# A VHH on a peroxiredoxin: reading the interface residue by residue

The surface this binder covers is a mixed one. Two neighbouring valines and a proline give it a greasy middle, and arginines, aspartates and a glutamate put charge around that. It belongs to a peroxiredoxin from Sphaerotilaceae (the sequence may be one domain of it), a family of enzymes that break down peroxides using a reactive cysteine. The binder is a nanobody, numbered sequentially along the chain shown.

Target sequence: MKTGPRISLGRRRAAAWTCALPWVLGVRRVQAAPTVIGQSVPWPTIRLLDGRTVVAEQLRGRALVVTFFATDCGYCQRHNQRLDRLARTSGALPLTVLGAALDRDVVPVEAYLARQGYTFPVTMDAAPLRAVLTARRSYPLTCVIDRQGVLREVIPGEMAEDDVMGLAKWATT

Starting binder sequence: QVQLVESGGGLVQAGGSLRLSCAASGFDLRLQNVYWYRQAPGKEREWVAAIFSKGGLTEYADSVKGRFTISRDNAKNTVYLQMNSLKPEDTAVYYCYVRDAKSYWGQGTQVTVSA

Predicted starting complex, target first:
């Protein structure tokens, strides 16, 4: 009972050795799956709406609190007000709050941010960020990366103020 | 001088294809998220597609997903919108857009899809 399994596939031949070309996957995709909690985040270069670029080196030694939000989300609006308070009160700490707008249309996001007046920077690069941080699609969503670049928390839903302000602990951990 | 110039519009029958170009001068599109918008007569401008500055990630409006492809040619400082399986409802003026400290719009290029 040993007939036929070995000749079946030129696919094995092609698949095996094209898999030695991870650069082919890199050409099509930056990341295969999001980071697991407790592992280092392969941080993508991202573009802020204010024209700045954030690269991984700039985040070294800083805790990062990423909020995923949509402009038509009332829970996100309340949650982001609390995160803005965290950002205003933690300016002396090695902690950065970053907003990632899930809206695909940038123009209404710009109008929304002008009305809200958040002090934390915002990016439209939510898709690159989700590619490395989370498989979750819900919002509001908070991701916490510690000062060593390790993913520590993925928190779905609106957080109460004490829980948001408690995220400052990651600046000293 | 920062400038965005769209080209490649025209008249095409339903089921046909067009490729739009957005050429930039005065800045480097490798560093930019580039967006395509469209505006049909009597309608508000709507978002169509985006390409991110890093990683080559793309996003599409549901109405065009699977038919349109946005891509970037860094050597030519140009972003493309390949539009396949065109429908009469794709008829619009198409604009490219960049946000780089301020907003930059191209002049637009007309796409007309006949039934």
């Amino acid at each position: 009972m040993k007939t036929g399994p070995r000749i079946s596939l030129g696919r094995r031949r092609a698949a095996a050795w094209t898999c030695a070309l991870p650069w082919v996957l890199g050409v099509r995709r930056v990341q295969a799956a999001p980071t697991v909690i407790g592992q280092s985040v392969p941080w993508p270069t991202i573009r802020l709406l204010d024209g700045r670029t954030v690269v991984a080196e700039q985040l070294r030694g800083r805790a990062l609190v990423v909020t995923f939000f949509a402009t038509d989300c009332g829970y996100c609006q309340r949650h982001n007000q609390r995160l803005d308070r965290l950002a205003r009160t933690s300016g002396a700490l090695p902690l950065t709050v970053l907003g990632a707008a899930l809206d695909r249309d940038v123009v209404p996001v710009e109008a929304y941010l002008a009305r809200q007046g958040y002090t934390f920077p915002v990016t439209m690069d939510a898709a690159p960020l989700r590619a490395v941080l989370t498989a979750r699609r819900s919002y509001p969503l908070t991701c916490v990366i510690d000062r060593q670049g390790v993913l520590r928390e993925v928190i779905p839903g609106e957080m109460a103020e004490d829980d948001v302000m408690g995220l400052a602990k990651w600046a000293t951990t | 001088q920062v400038q965005l110039v769209e080209s490649g519009g025209g008249l095409v029958q339903a089921g046909g294809s067009l490729r739009l170009s957005c050429a930039a001068s005065g800045f480097d599109l490798r560093l930019q998220n580039v967006y395509w918008y469209r505006q049909a007569p009597g309608k508000e401008r709507e978002w169509v597609a985006a390409i991110f500055s890093k990683g080559g990630l793309t996003e599409y409006a549901d109405s065009v997903k699977g038919r349109f492809t946005i891509s970037r040619d860094n050597a030519k400082n140009t972003v493309y919108l390949q539009m396949n399986s065109l429908k009469p409802e794709d008829t619009a003026v198409y604009y490219c857009y960049v946000r780089d400290a301020k907003s930059y719009w191209g002049q637009g290029t007309q796409v007309t899809v006949s039934a």

On the target, the patch is built from strand residues R47 and G51, loop residues T45, L49, D50, R104, D105, M124 and D125, and helix residues V106, V107, E110, A127, P128 and A131. In the starting binder, Y35, Y97 and W105 cover the valines, R99 pairs with E110, D100 pairs with R47, and CDR2 reaches toward M124 and P128. Everything here is computed, not measured: structures come from a prediction model, and each effect from comparing its interface scores.

Each variant below is compared with the working design, meaning the best one so far.

## CDR3 beside R47 and E110

Start with D100Y. D100 sits in the binder's CDR3 and forms a salt bridge with the target's R47. Scoring of D100Y against the target places it below the working design in predicted binding, so D100 stays. Y100 still packs on R47, but the charge pairing is gone, and K54 in CDR2 loses its packing on T45. The likely reason is that an uncharged ring doesn't replace an acid facing an arginine.

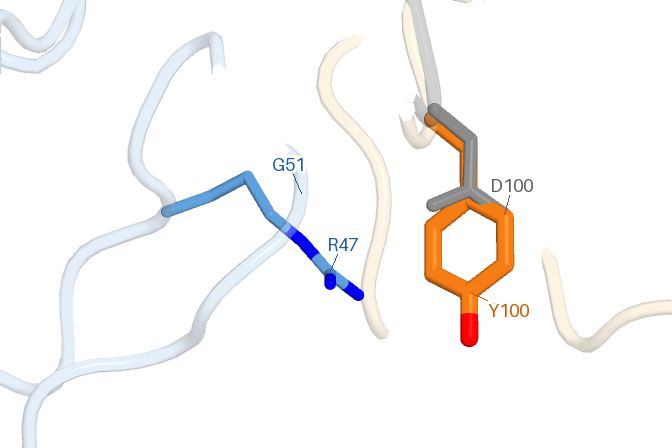
D100Y beside target residues R47 and G51, with the old side chain in gray, the new one in orange and the target in blue. Throughout, dashed lines are the polar contacts of just the one model drawn; some don't hold up in repeat predictions, and the text doesn't count them.

Next is S103E, also in CDR3. S103 makes only slight contact with the target's E110. Model output for S103E is strongly impaired predicted binding, and S103 is kept. The model no longer settles on a reliable placement for the binder, so there are no new contacts to read. A plausible cause is repulsion, since the mutation brings a second negative charge close to E110.

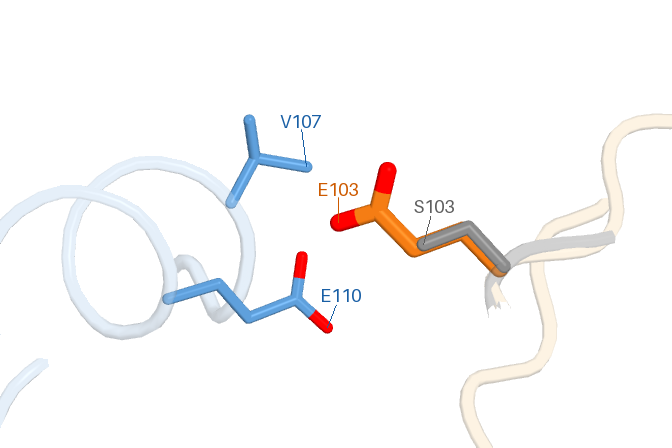
S103E laid onto the earlier design's pose, near target residues V107 and E110.

## CDR1, CDR2 and the A127–P128 helix

This variant carries two mutations, L31I in CDR1 and L57Y in CDR2. L31 only grazes the target's R47, while L57 packs on P128. The modeled complex suggests that the pair, versus the working design, tightens binding by a large margin, so both mutations are carried forward. I31 grazes R47 just as L31 did, whereas Y57 now packs on A127 as well as P128. The larger aromatic surface at 57 probably helps, but the two changes came together and the credit can't be divided with certainty.

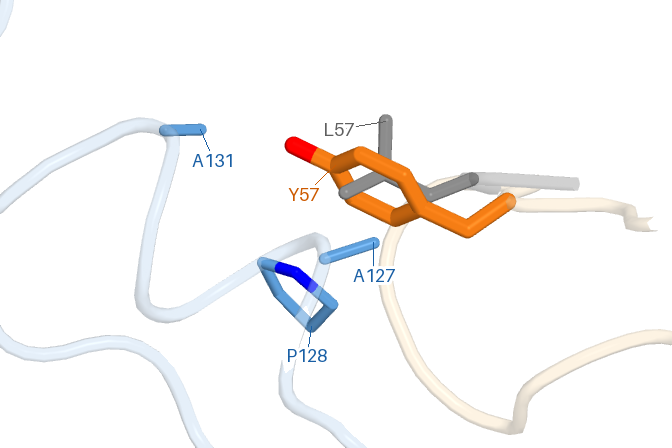
L57Y beside target residues A127, P128 and A131.

D100Y comes up again, this time on the updated working design, where D100 still holds its salt bridge with R47. The predicted change in binding is a decrease, and a large one, so D100 stays. Here the model finds no trustworthy pose at all. That fits the earlier inference that this spot wants an acid more than a ring, though the contacts don't show why the drop is bigger on this background.

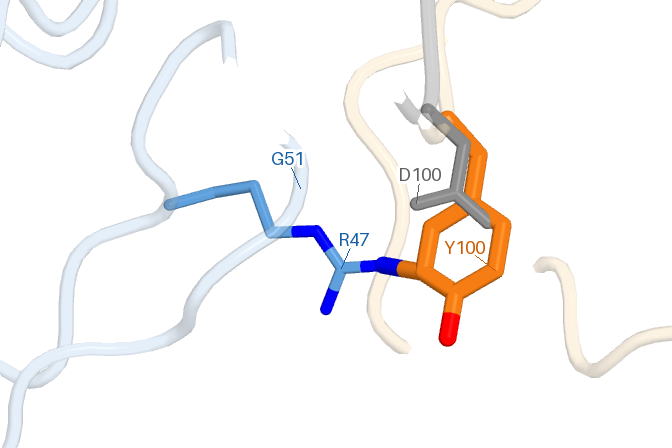
D100Y on the updated design, beside target residues R47 and G51.

Now a double variant, F52P in CDR2 with A101P in CDR3. F52 packs on the target's M124 and D125, and A101 lightly touches L49, D50 and G51. The predicted effect on the binder's hold on the target is much looser, and neither mutation is kept. The model can't place this binder reliably either. Proline restricts the backbone, so one or both loops may be unable to keep their shape, but the pair doesn't say which.

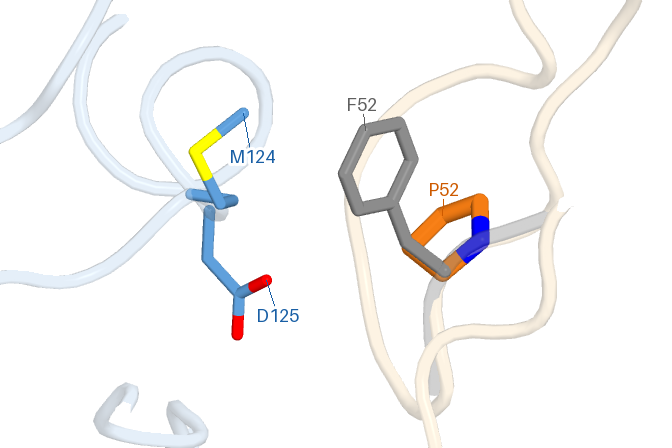
F52P laid onto the earlier design's pose, near target residues M124 and D125.

## The loop edges at R47 and T45

I31E puts an acid in CDR1 where I31 makes only light contact with the target's R47. Scoring of I31E against the target places it about level with the working design in predicted binding, so I31 stays. The new contact is a hydrogen bond from the backbone of E31 to R47. No salt bridge appears, which may be why adding an acid near an arginine gains so little.

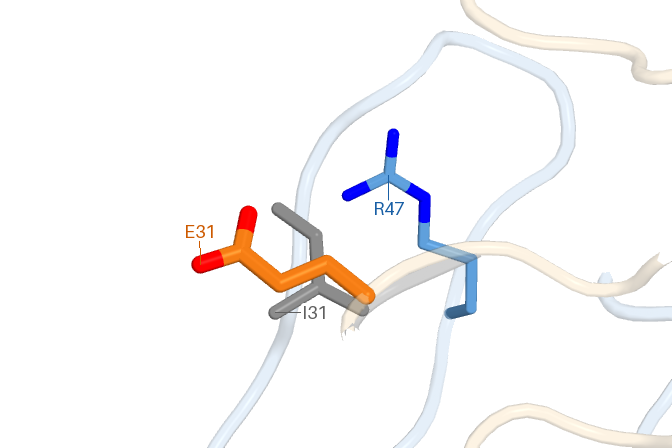
I31E beside target residue R47.

K54E reverses a charge in CDR2. In the working design, K54 has only a light contact with the target's T45. Model output for K54E is improved predicted binding, and E54 joins the working design. E54 packs properly on T45, and that fuller contact is the likeliest source of the gain.

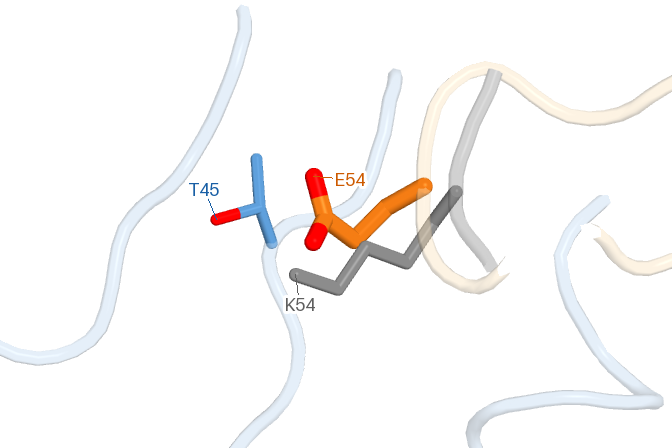
K54E beside target residue T45.

## Position 52 and the M124–P128 stretch

F52I trades a CDR2 aromatic for a smaller greasy side chain. F52 packs on the target's M124 and D125. The modeled complex suggests that F52I, versus the working design, tightens binding, and I52 is carried forward. The contacts don't explain this one. I52 touches M124, D125, A127 and P128, but only lightly, while elsewhere Q32 loses a hydrogen bond to R47 and Y57 loses its packing on A131.

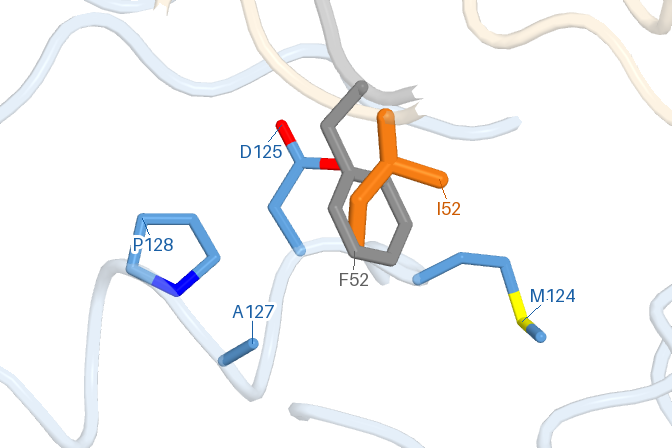
F52I beside target residues M124, D125, A127 and P128.

The next variant pairs Y35I in CDR1 with I52F in CDR2. Y35 packs on the target's V106, and I52 has the light contacts just described. The predicted change in binding is a large decrease, so Y35 and I52 both stay. No dependable pose comes out. I52F alone would simply restore the previous working design, which sat below this one by a smaller margin. The extra loss therefore points to Y35I, or to the combination. Isoleucine is greasy too, so what V106 seems to want is the bulk of the aromatic ring.

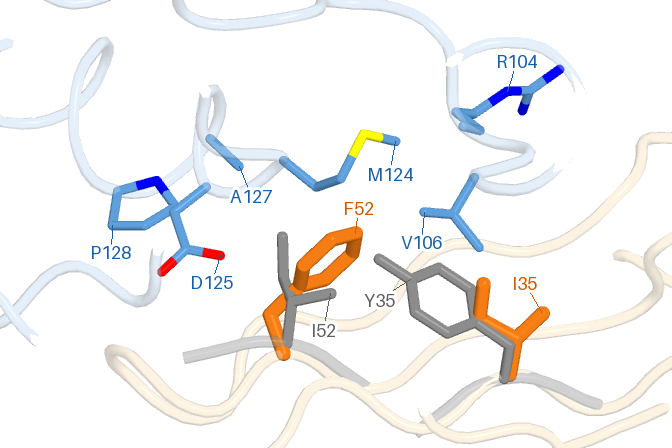
Y35I and I52F laid onto the earlier design's pose, near target residues R104, V106, M124, D125, A127 and P128.

## Loop tips around L49 and T45

Another pair: Q32I in CDR1 and A101G in CDR3. Q32 lightly touches the target's R47, and A101 lightly touches L49, D50 and G51. The predicted hold on the target is neither clearly tighter nor clearly looser, and the working design is unchanged. I32 still only brushes R47. G101 gains a backbone-to-backbone hydrogen bond with L49, and S103 gains a hydrogen bond to E110. Why these additions bring no predicted gain isn't visible in the contacts.

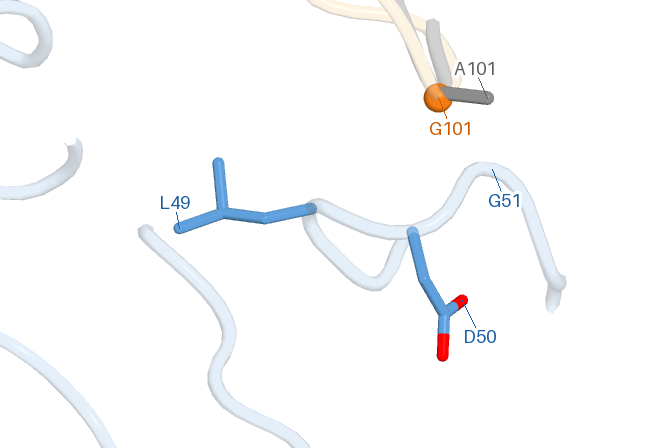
A101G beside target residues L49, D50 and G51.

E54T revisits CDR2. E54 now makes only light contact with the target's T45. Scoring of E54T against the target places it about level with the working design in predicted binding, so E54 is kept. The side chain of T54 hydrogen-bonds to the backbone of T45 and packs on T45 and P128, and Q32 regains its hydrogen bond to R47. A negative charge at 54 is probably not essential, since a small polar residue does about as well.

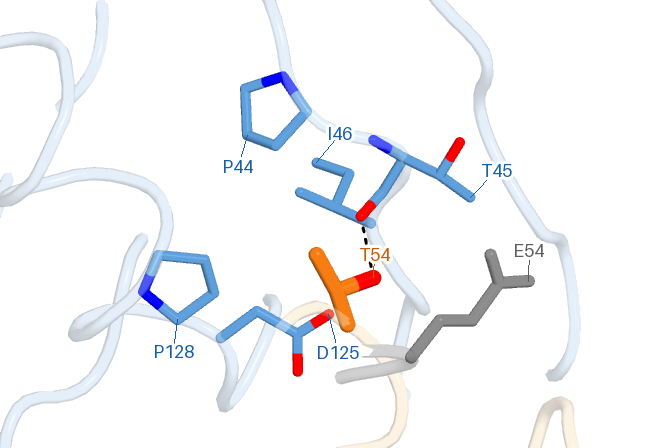
E54T with the old binder laid onto the new pose, near target residues P44, T45, I46, D125 and P128.

R99Y and D100Q change two charged CDR3 residues at once. R99 hydrogen-bonds to the backbone of the target's L49, packs on L49 and E110, and forms a salt bridge with E110. D100 has its salt bridge with R47. Model output for the pair is essentially unaltered predicted binding, and the original residues stay. Y99 still packs on L49 and E110, Q100 lightly touches R47, L49 and G51, and A101 gains a backbone-to-backbone hydrogen bond with L49. Both salt bridges are gone, so the retained packing and the new hydrogen bond may be making up for them.

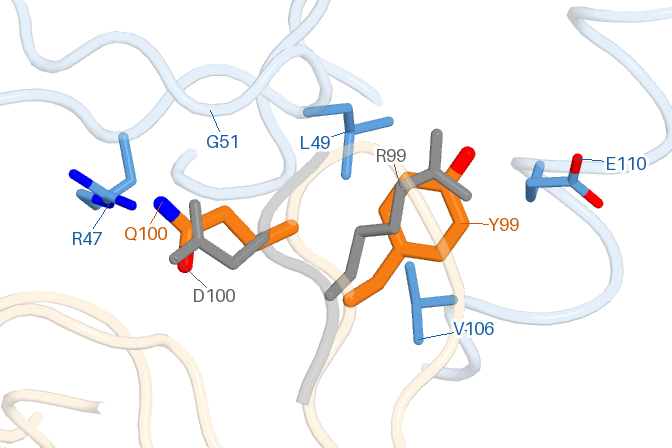
R99Y and D100Q beside target residues R47, L49, G51, V106 and E110.

## Charge at R47 and the cover over the valines

I52F returns, now alongside D100R in CDR3. I52 has its light contacts with the target's M124, D125, A127 and P128, and D100 its salt bridge with R47. The modeled complex suggests that the pair, versus the working design, loosens binding by a large margin, so neither is kept. F52 packs on M124 and D125 as it did before, while R100 only touches L49 and G51. Because I52F alone accounts for a smaller drop, D100R or the combination probably adds to it. An arginine near R47 offers repulsion in place of attraction.

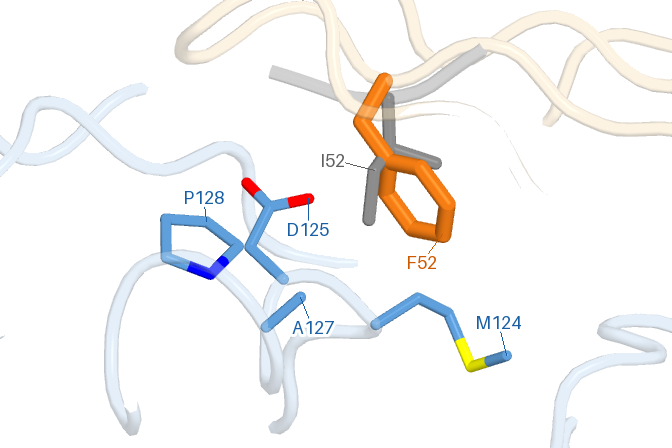
I52F beside target residues M124, D125, A127 and P128.

Y97S strips an aromatic out of CDR3. Y97 packs on the target's V106 and V107 and hydrogen-bonds to E110. The predicted change in binding is a large decrease, and Y97 stays. The model has no firm placement for this variant. Serine is polar and much smaller, so it likely can't cover the two valines.

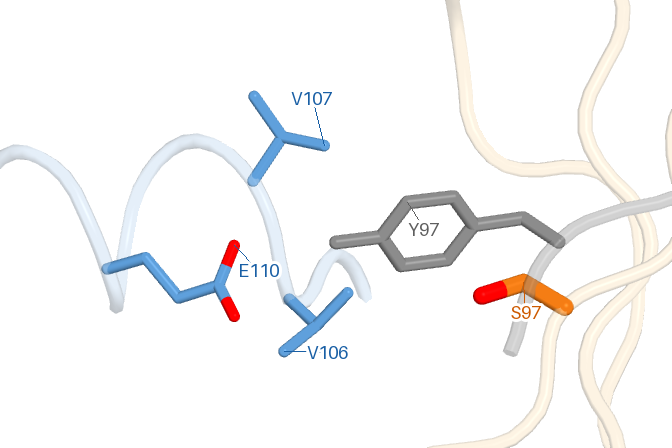
Y97S beside target residues V106, V107 and E110.

A101S adds a hydroxyl in CDR3, where A101 lightly touches the target's L49, D50 and G51. The predicted hold on the target is about the same, neither tighter nor looser, and A101 is kept. S101 touches the same three residues just as lightly, which fits a small change at a lightly used spot.

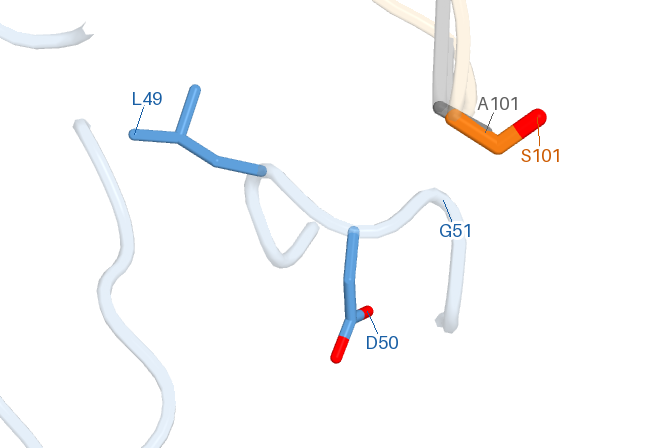
A101S beside target residues L49, D50 and G51.

## The design that comes out on top

The best design overall carries L31I, F52I, K54E and L57Y, and its predicted binding is far above that of the starting binder.

Final binder sequence: QVQLVESGGGLVQAGGSLRLSCAASGFDLRIQNVYWYRQAPGKEREWVAAIISEGGYTEYADSVKGRFTISRDNAKNTVYLQMNSLKPEDTAVYYCYVRDAKSYWGQGTQVTVSA

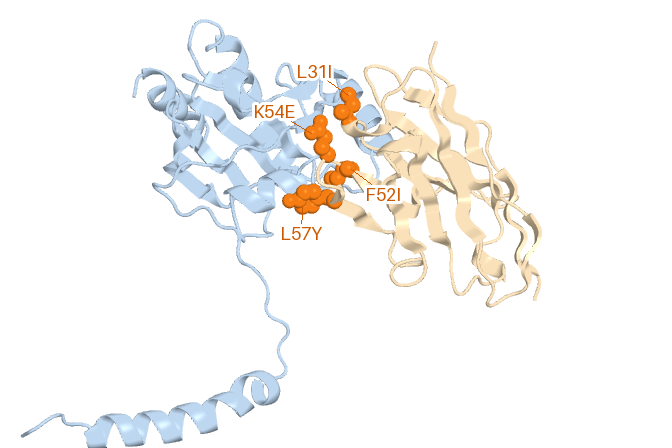
The whole final complex, with the target in pale blue, the binder in pale orange and the side chains that differ from the start as orange spheres.

## What this target wants from a binder

The predictions favor large aromatics over the valines. Y97 is the clearest case, since Y97S alone costs the pose. Y35 probably matters in the same way over V106, though it was only tested together with I52F. Y37 and W105 also pack on V107 in the final model, but neither was varied.

Near A127 and P128, tyrosine at 57 looks favorable, with the caveat that it arrived with L31I. At 52, isoleucine is predicted to beat phenylalanine, even though its contacts are lighter. At 54, glutamate is favored over lysine, and threonine does about as well, so a modest polar side chain that reaches T45 seems to be enough.

Facing R47, position 100 suits aspartate. Tyrosine is predicted to be worse on two backgrounds, and arginine looks poor, though it was tried only alongside I52F. Glutamine is tolerated, at least together with R99Y, so the salt bridge isn't strictly required. Position 31 accepts isoleucine or glutamate about equally.

As for what to avoid, the predictions warn against an added acid at 103, close to E110. Position 101 takes alanine or serine equally well, and glycine too when paired with Q32I. Proline at 52 and 101 together is predicted to be very costly, though which of the two does the damage remains open.